# Fitting an antibody to a charged loop and helix

How can an antibody grip a surface where charged and nonpolar groups sit side by side? Covering nonpolar groups is usually favorable, but covering a charge costs it its water and calls for a polar partner. The site on this BolA family transcriptional regulator from Gammaproteobacteria mixes both kinds along a loop and the adjoining helix.

Target: MTEQELTALLLGAFPGSDVSVSLDGGHVDIHIISNAFEGLRPVACQQKVYAPLSGLIADGTLHAVNIKTGTPTSADNE

Starting antibody Fv: VH: QVQLVQSGAEVKKPGASVKVSCKASGYTFTKYSIHWVRQAPGQGLEWMGYIDNKDGDIKYNEKFKGKATMTSDTSASTAYMELSSLRSDDTAVYYCARDDIAKGNGMDYWGQGTTVTVSS VL: DIVMTQSPSTLSASVGDRVTITCKASQSVESFLAWYQQKPGKAPKLLISDATSLQSGVPSRFSGSGSGTEFTLTISSLQPDDFATYFCQQNYRVPDTFGQGTKLEIK

Predicted structure:
């Protein structure tokens, strides 16, 4: 599993998103900007990103997953 | 023991303000958000918003923006909700409740409620 | 806002009955659904989180099921302590919303 493959997986699950992945062994840091997170409680955002990764976590490919989510509206305020 | 103790009942005239306190004990205050929920006489439950006591993030139900102001004092393990420009239809019991910031899966402990009565 | 609709609004039942209360969401809340019990003059008590997870100290006769838009609370054998009002709540989208409540009363 490469960063490119994981990025493609997440782009498939979150069409039109901005995805940043940093993978080091079984440790991954993910940052996703998507309209899919608009209005969601923070835990709901986490679980939406976790869902497409569940197989990789179950088979041991990923051991630690750190997720940060945002929406395009918050990014526009920079 | 986890406990949320709210300030006592208030009787107010229209146009006044009230500040309800919610003092937490028996747990790490900054690991939980405090939610405010109201219940008008004979009515159901209405979510007003929460304050995240770890990072200070606040989410209001849009219905209560401008009416309610939520704050907390982490050194005192106390959350506050101020209601401004009170009207008779603000008469209700106001509850505080905690929700685990990491799990976010339900309000597991509630204060006893604060009755606010607004009458002329 | 996600509208939560409970049915029935009032339910009359006898001790020992199996009762089911339904909660329907106007759009998917996935499994972000909680059930509360409230007795007169008291704060609500959390019974079930995440649609199916029973809270510690809640009797095993309570169970929850469902996902997406339709959810049920079941009491397998009604006890005298169970006569109360029950609320569902979605905590998926801001603002959180509650169902209008189901009053469970003695027949």
């Amino acid at each position: 599993m490469t960063e490119q493959e994981l990025t493609a997986l997440l782009l498939g699950a979150f069409p039109g998103s901005d995805v940043s992945v940093s993978l080091d062994g079984g440790h991954v840091d993910i940052h996703i900007i998507s309209n899919a997170f608009e209005g969601l409680r923070p835990v709901a955002c986490q679980q939406k990103v976790y869902a497409p990764l569940s197989g990789l976590i179950a088979d041991g490919t990923l051991h630690a997953v750190n997720i940060k989510t945002g929406t395009p509206t918050s990014a526009d305020n920079e | 023991q986890v406990q949320l103790v709210q300030s006592g009942a208030e009787v107010k005239k229209p146009g006044a303000s009230v500040k309800v306190s919610c003092k937490a004990s028996g747990y790490t205050f900054t690991k939980y958000s405090i939610h405010w929920v109201r219940q008008a006489p004979g009515q159901g439950l209405e979510w007003m918003g929460y304050i995240d006591n770890k990072d200070g993030d606040i989410k209001y139900n849009e219905k209560f923006k401008g009416k309610a102001t939520m704050t907390s004092d982490t050194s005192a393990s106390t959350a506050y909700m101020e209601l401004s420009s009170l009207r008779s239809d603000d008469t209700a019991v106001y509850y505080c409740a905690r929700d685990d910031i990491a799990k976010g899966n339900g309000m597991d402990y509630w204060g006893q409620g604060t009755t606010v009565t607004v009458s002329s | 806002d996600i509208v939560m609709t409970q049915s029935p609004s009032t339910l009359s039942a006898s001790v020992g009955d199996r009762v089911t209360i339904t909660c329907k969401a106007s759009q998917s809340v996935e499994s972000f659904l909680a059930w509360y019990q409230q007795k007169p003059g008291k704060a609500p008590k959390l019974l079930i989180s995440d649609a199916t997870s029973l809270q510690s100290g809640v009797p095993s006769r309570f169970s929850g099921s469902g996902s997406g838009t339709e959810f049920t609370l079941t009491i397998s054998s009604l006890q005298p302590d169970d006569f109360a009002t029950y609320f569902c709540q979605q905590n998926y989208r801001v603002p959180d919303t509650f169902g209008q409540g189901t009053k469970l009363e003695i027949k």

All structures and outcomes here are computed predictions, untested by experiment. Numbering is sequential along each chain, not by an antibody scheme.

The target loop presents E38, G39, L40 and R41, and the helix presents P42, V43, A44, Q47 and K48. Each variant is made from and compared with the reference, the best design so far.

## The aromatic residues and their surroundings

Problem. Light-chain Y92, in CDR-L3, rests against target L40 and A44, hydrogen-bonds to K48 and shares a backbone hydrogen bond with R41. What does Y92→G do?

Solution. The variant is a far poorer predicted binder and cannot be placed reliably on the target. Glycine removes the side chain and loosens the backbone, and either could be responsible. The starting design remains the reference.

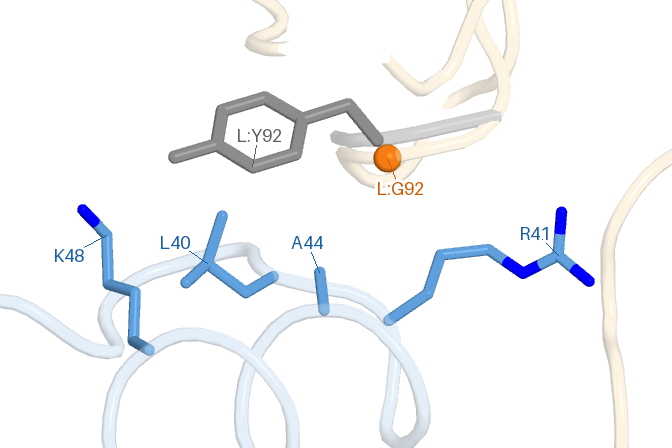
Light-chain Y92→G beside target L40, R41, A44 and K48, with the old side chain gray, the new residue orange and the target blue. In every panel, a dashed line is a polar contact in that particular model; the description keeps to bonds found in a majority of the models.

Problem. Heavy-chain Y50, in CDR-H2, lies against target R41. How does Y50→W fare?

Solution. The mutation is computed to be unfavorable and is dropped. Tryptophan touches target R41 and P42, but light-chain V94 loses its contact with R41. The larger ring probably disturbs the fit around the arginine.

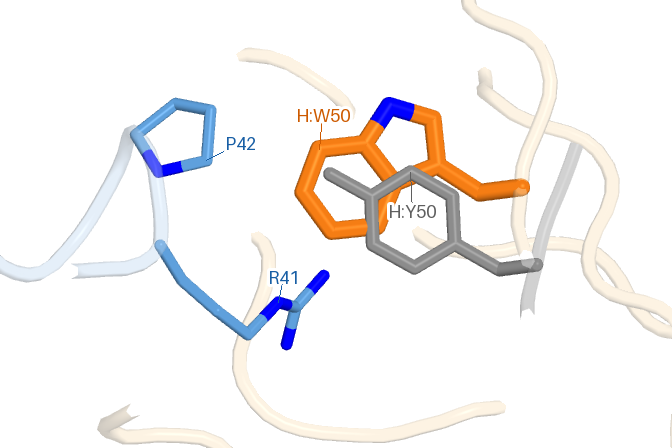
Heavy-chain Y50→W with target R41 and P42.

Problem. Light-chain Y92→D puts an acid where the tyrosine meets target L40, R41, A44 and K48. What follows?

Solution. Predicted binding is far poorer, with no dependable bound arrangement, so tyrosine stays. Aspartate could in principle pair with target K48, but it is probably too short and too polar to replace a ring covering L40 and A44.

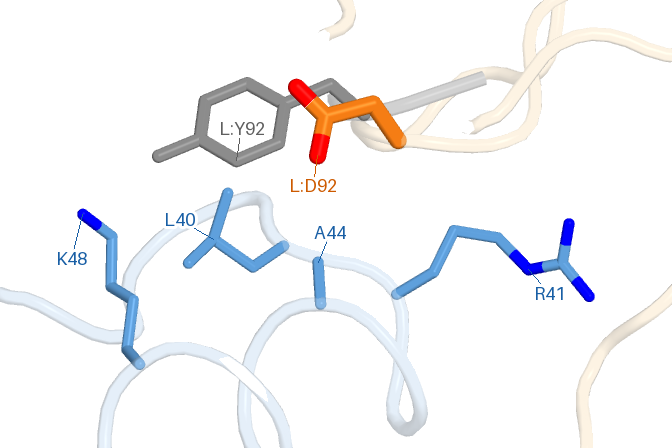
Light-chain Y92→D with target L40, R41, A44 and K48.

Problem. Heavy-chain K103, in CDR-H3, only grazes target V43. What is the effect of K103→A?

Solution. It is computed to be strongly unfavorable and is discarded. The antibody's placement becomes uncertain, which the faint original contact does not explain.

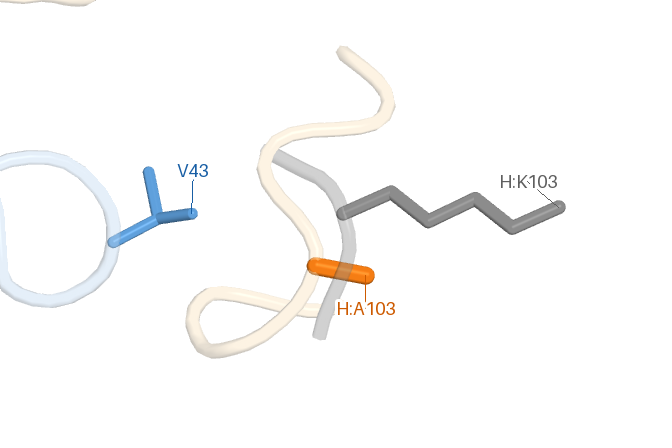
Heavy-chain K103→A near target V43.

Problem. Heavy-chain Y50→M exchanges the ring against target R41 for a flexible side chain. How does it compare?

Solution. Predicted binding is about the same, and the reference stands. Methionine also lies against R41, suggesting that this contact does not require an aromatic ring.

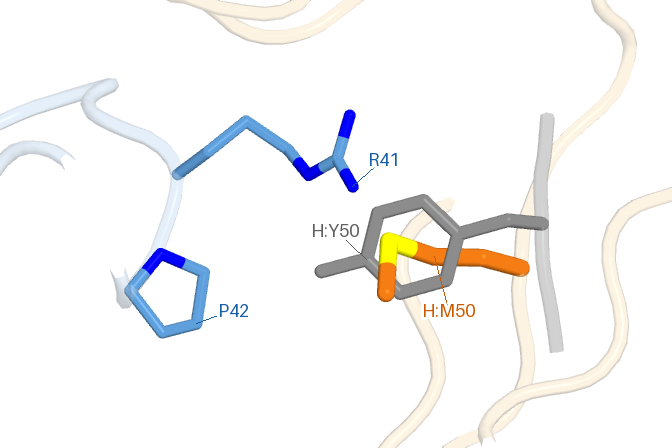
Heavy-chain Y50→M with target R41 and P42.

Problem. Heavy-chain H35, in CDR-H1, makes marginal contact with target R41. What does H35→Y do?

Solution. This variant is a much poorer predicted binder and is set aside. No trustworthy complex emerges. Tyrosine may crowd a position that typically lies near the junction of the antibody's chains, though the contacts do not establish this.

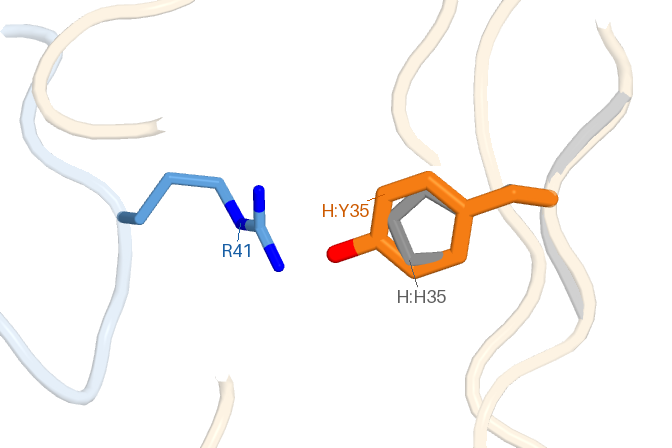
Heavy-chain H35→Y near target R41, with the variant overlaid on the reference pose.

## CDR-L3 and its neighbors

Problem. Light-chain F32 covers target V43, A44 and Q47, and light-chain N91 brushes target R41. Light-chain R93 touches target L40 and hydrogen-bonds to the E38 backbone. What do F32→Y, N91→L and R93→H do together?

Solution. The combination is computed to be roughly neutral and is not kept. Tyrosine retains target A44 and Q47, adding a hydrogen bond to Q47 but losing V43. Leucine settles against target R41, while histidine touches G39 and L40 and bonds to the G39 backbone. Gains and losses may cancel.

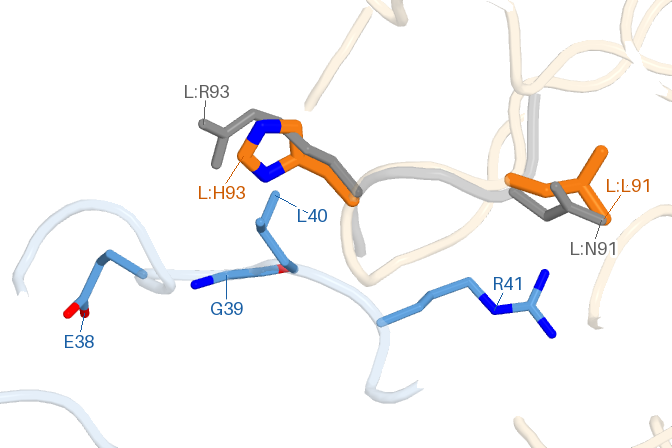
Light-chain R93→H and N91→L with target E38, G39, L40 and R41.

Problem. Light-chain Y92→S places a small hydroxyl side chain where tyrosine contacts target L40, R41, A44 and K48. What is the result?

Solution. A far poorer predicted binder results, with no settled position on the target, and it is rejected. Taken with glycine and aspartate, serine suggests that the ring's surface and reach matter here.

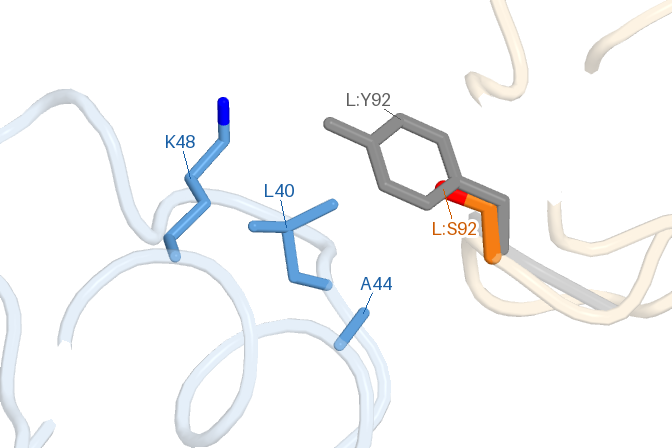
Light-chain Y92→S with target L40, A44 and K48.

Problem. Heavy-chain K103 skims target V43. Light-chain V94 touches target R41 and bonds backbone to backbone with G39, while light-chain D96 forms a salt bridge with R41. How do K103→V, V94→Q and D96→Y fare together?

Solution. Predicted binding hardly changes, so the reference holds. Valine still skims target V43, and glutamine keeps the G39 bond but leaves R41. Tyrosine lies against R41 in place of the salt bridge. Heavy-chain D100 gains a backbone hydrogen bond with target R41, and heavy-chain I101 now meets R41 and P42, perhaps compensating. Lysine at heavy-chain 103 appears replaceable, at least in this setting.

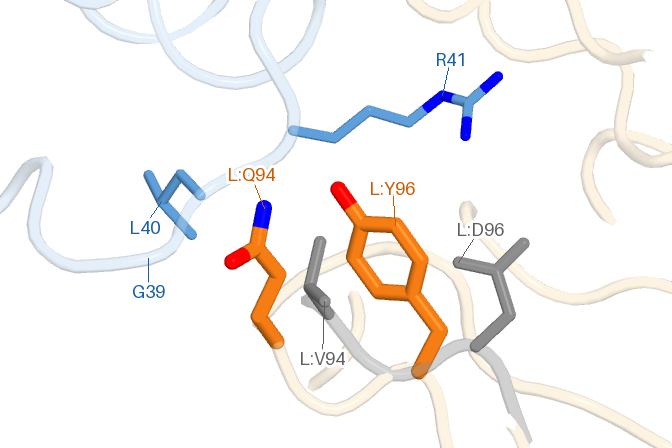
Light-chain V94→Q and D96→Y with target G39, L40 and R41.

## CDR-H3 and the loops around it

Problem. Heavy-chain D99 forms a salt bridge with target R41, and heavy-chain K103 grazes target V43. Light-chain V94 contacts target G39 and R41. What comes of D99→W, K103→V and V94→A?

Solution. The set is computed to be strongly unfavorable, gives no reliable complex and is dropped. Replacing the arginine's acidic partner with a bulky ring is a plausible cause, but no mutation is isolated.

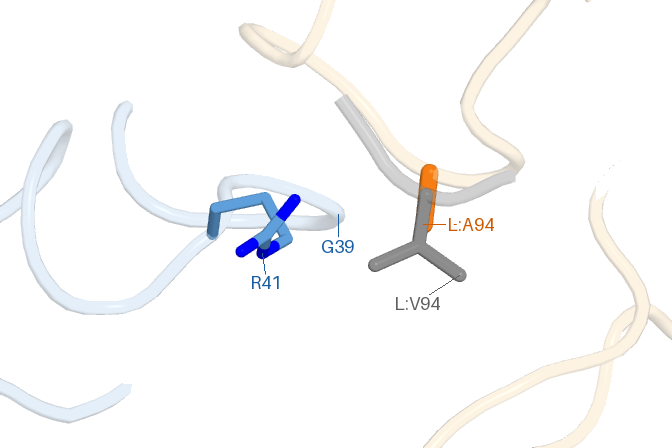
Light-chain V94→A near target G39 and R41, with the variant overlaid on the reference pose.

Problem. Heavy-chain G104 lightly touches target R41 and V43, while heavy-chain D52 and light-chain S31 have no consistent target contact. What comes of D52→N, G104→E and S31→D?

Solution. This variant is a far better predicted binder and becomes the reference, carrying all three mutations forward. Glutamate forms a salt bridge with target R41, lies along R41, P42 and V43, and hydrogen-bonds to the V43 backbone. An acid suits both an arginine and the exposed backbone NH groups at the start of a helix. The other new residues still lack steady contact, so G104→E is the likeliest contributor, although it is not tested alone.

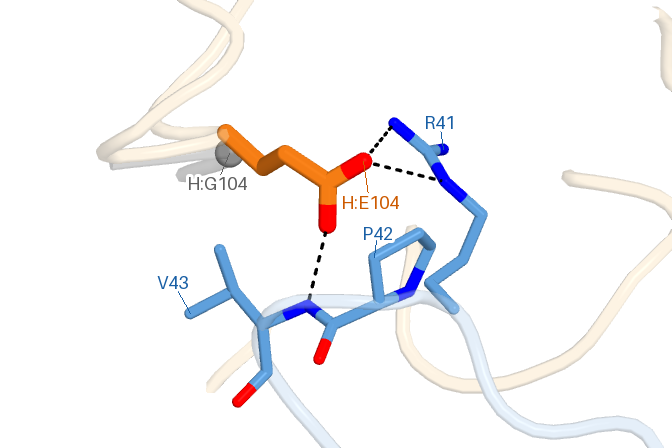
Heavy-chain G104→E with target R41, P42 and V43.

Problem. Heavy-chain D57 has no lasting target contact. Light-chain N91 brushes target R41, and light-chain V94 contacts target G39 and R41. How do D57→N, N91→D and V94→L compare with the new reference?

Solution. Together they are computed to be very unfavorable, and none is kept. Asparagine has no lasting contact either, aspartate merely brushes R41, and leucine preserves valine's interactions. The contacts leave this drop unexplained.

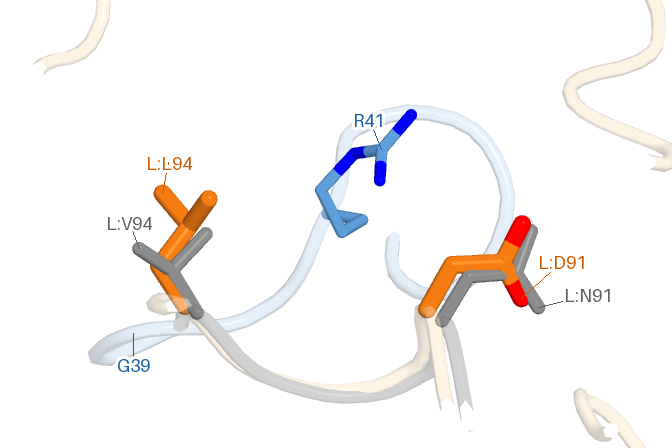
Light-chain V94→L and N91→D with target G39 and R41.

Problem. Heavy-chain A102 grazes target V43, and heavy-chain E104 engages target R41, P42 and V43. In this reference, light-chain Y92 contacts target L40, A44 and the R41 backbone. What do A102→M, E104→Y and Y92→I do?

Solution. They yield a much poorer predicted binder whose placement is uncertain, so the reference is unchanged. Losing the glutamate's charge or the light-chain ring could each be costly, but the mutations' effects cannot be separated.

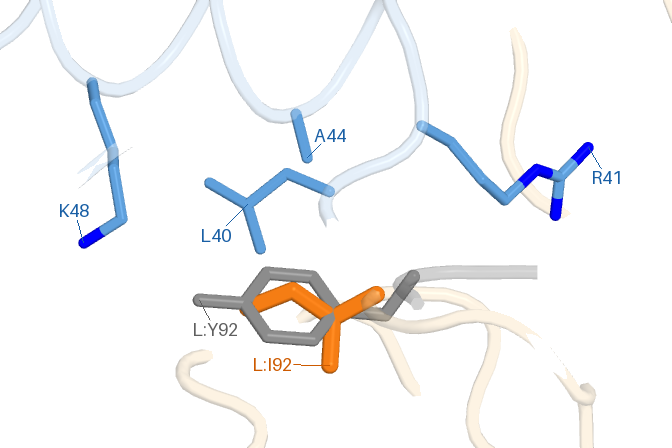
Light-chain Y92→I with target L40, R41, A44 and K48.

## The helix face and the salt bridges

Problem. Light-chain F32 covers target V43, A44 and Q47. Light-chain R93 now touches target G39 while bonding to the E38 backbone, and light-chain D96 pairs with target R41. What follows from F32→L, R93→S and D96→E?

Solution. Predicted binding is far poorer, and the variant is discarded. Leucine meets the same helix residues and glutamate keeps the salt bridge, while serine touches target L40 instead of E38 and G39. Light-chain E30 and D31 gain hydrogen bonds to target Q47. These may not repay the lost E38 bond or leucine's smaller surface, though the cause is unresolved.

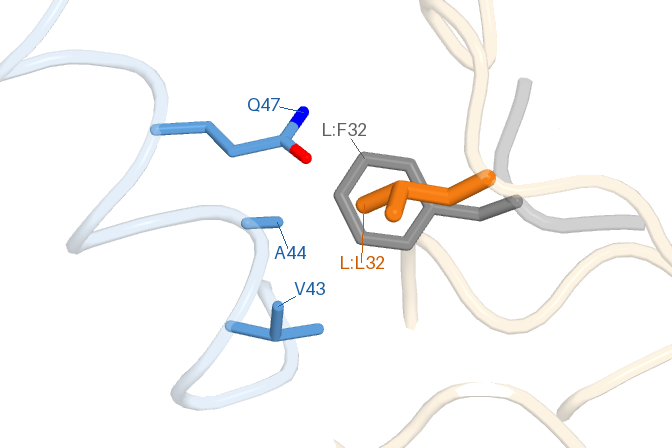
Light-chain F32→L with target V43, A44 and Q47.

Problem. Heavy-chain D99 forms a salt bridge with target R41. What does D99→E do?

Solution. The mutation is computed to be favorable, and the variant becomes the reference. The salt bridge persists. Glutamate's extra methylene may let the charges meet with better geometry.

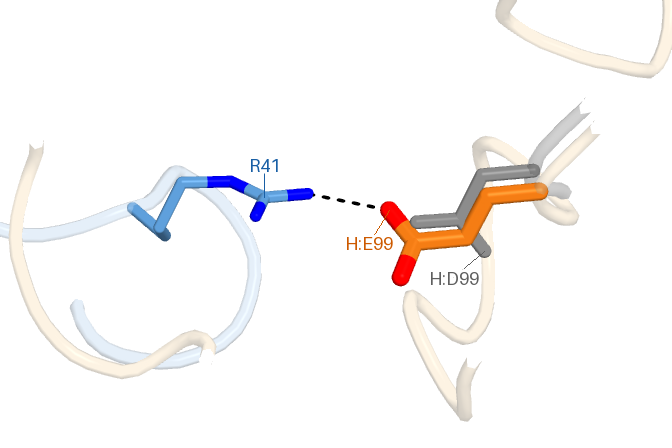
Heavy-chain D99→E with target R41.

## The whole interface

The best design carries heavy-chain D52→N, D99→E and G104→E with light-chain S31→D. It is a far better predicted binder than the start, and its interface is modelled with confidence.

Final design: VH: QVQLVQSGAEVKKPGASVKVSCKASGYTFTKYSIHWVRQAPGQGLEWMGYINNKDGDIKYNEKFKGKATMTSDTSASTAYMELSSLRSDDTAVYYCAREDIAKENGMDYWGQGTTVTVSS VL: DIVMTQSPSTLSASVGDRVTITCKASQSVEDFLAWYQQKPGKAPKLLISDATSLQSGVPSRFSGSGSGTEFTLTISSLQPDDFATYFCQQNYRVPDTFGQGTKLEIK

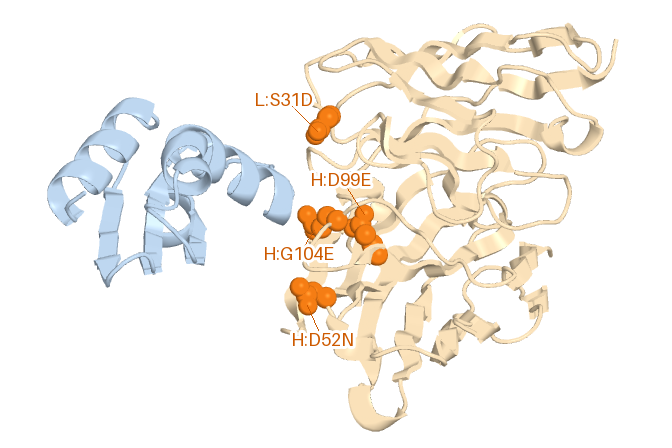
The final complex, with the target pale blue, the binder pale orange and side chains that differ from the start as orange spheres.

The predictions favor surrounding target R41 with well-placed acids: glutamate at heavy-chain 99 and 104, alongside light-chain D96, which is replaceable in one combination. Heavy-chain E104 also engages the backbone at the start of the helix. Heavy-chain 50 can flank the arginine with tyrosine or methionine.

On the light chain, they favor Y92 across target L40 and A44, reaching K48, and an aromatic ring at 32 against the helix, though the latter evidence comes from combined mutations. Light-chain E30 pairs with target K48, while light-chain R93 and V94 hold the target loop's backbone.

They disfavor small replacements for light-chain Y92, tryptophan at heavy-chain 50, tyrosine at heavy-chain 35 and alanine at heavy-chain 103. Combinations that trade the acid at heavy-chain 99 or 104 for an aromatic ring are also predicted to bind far more weakly.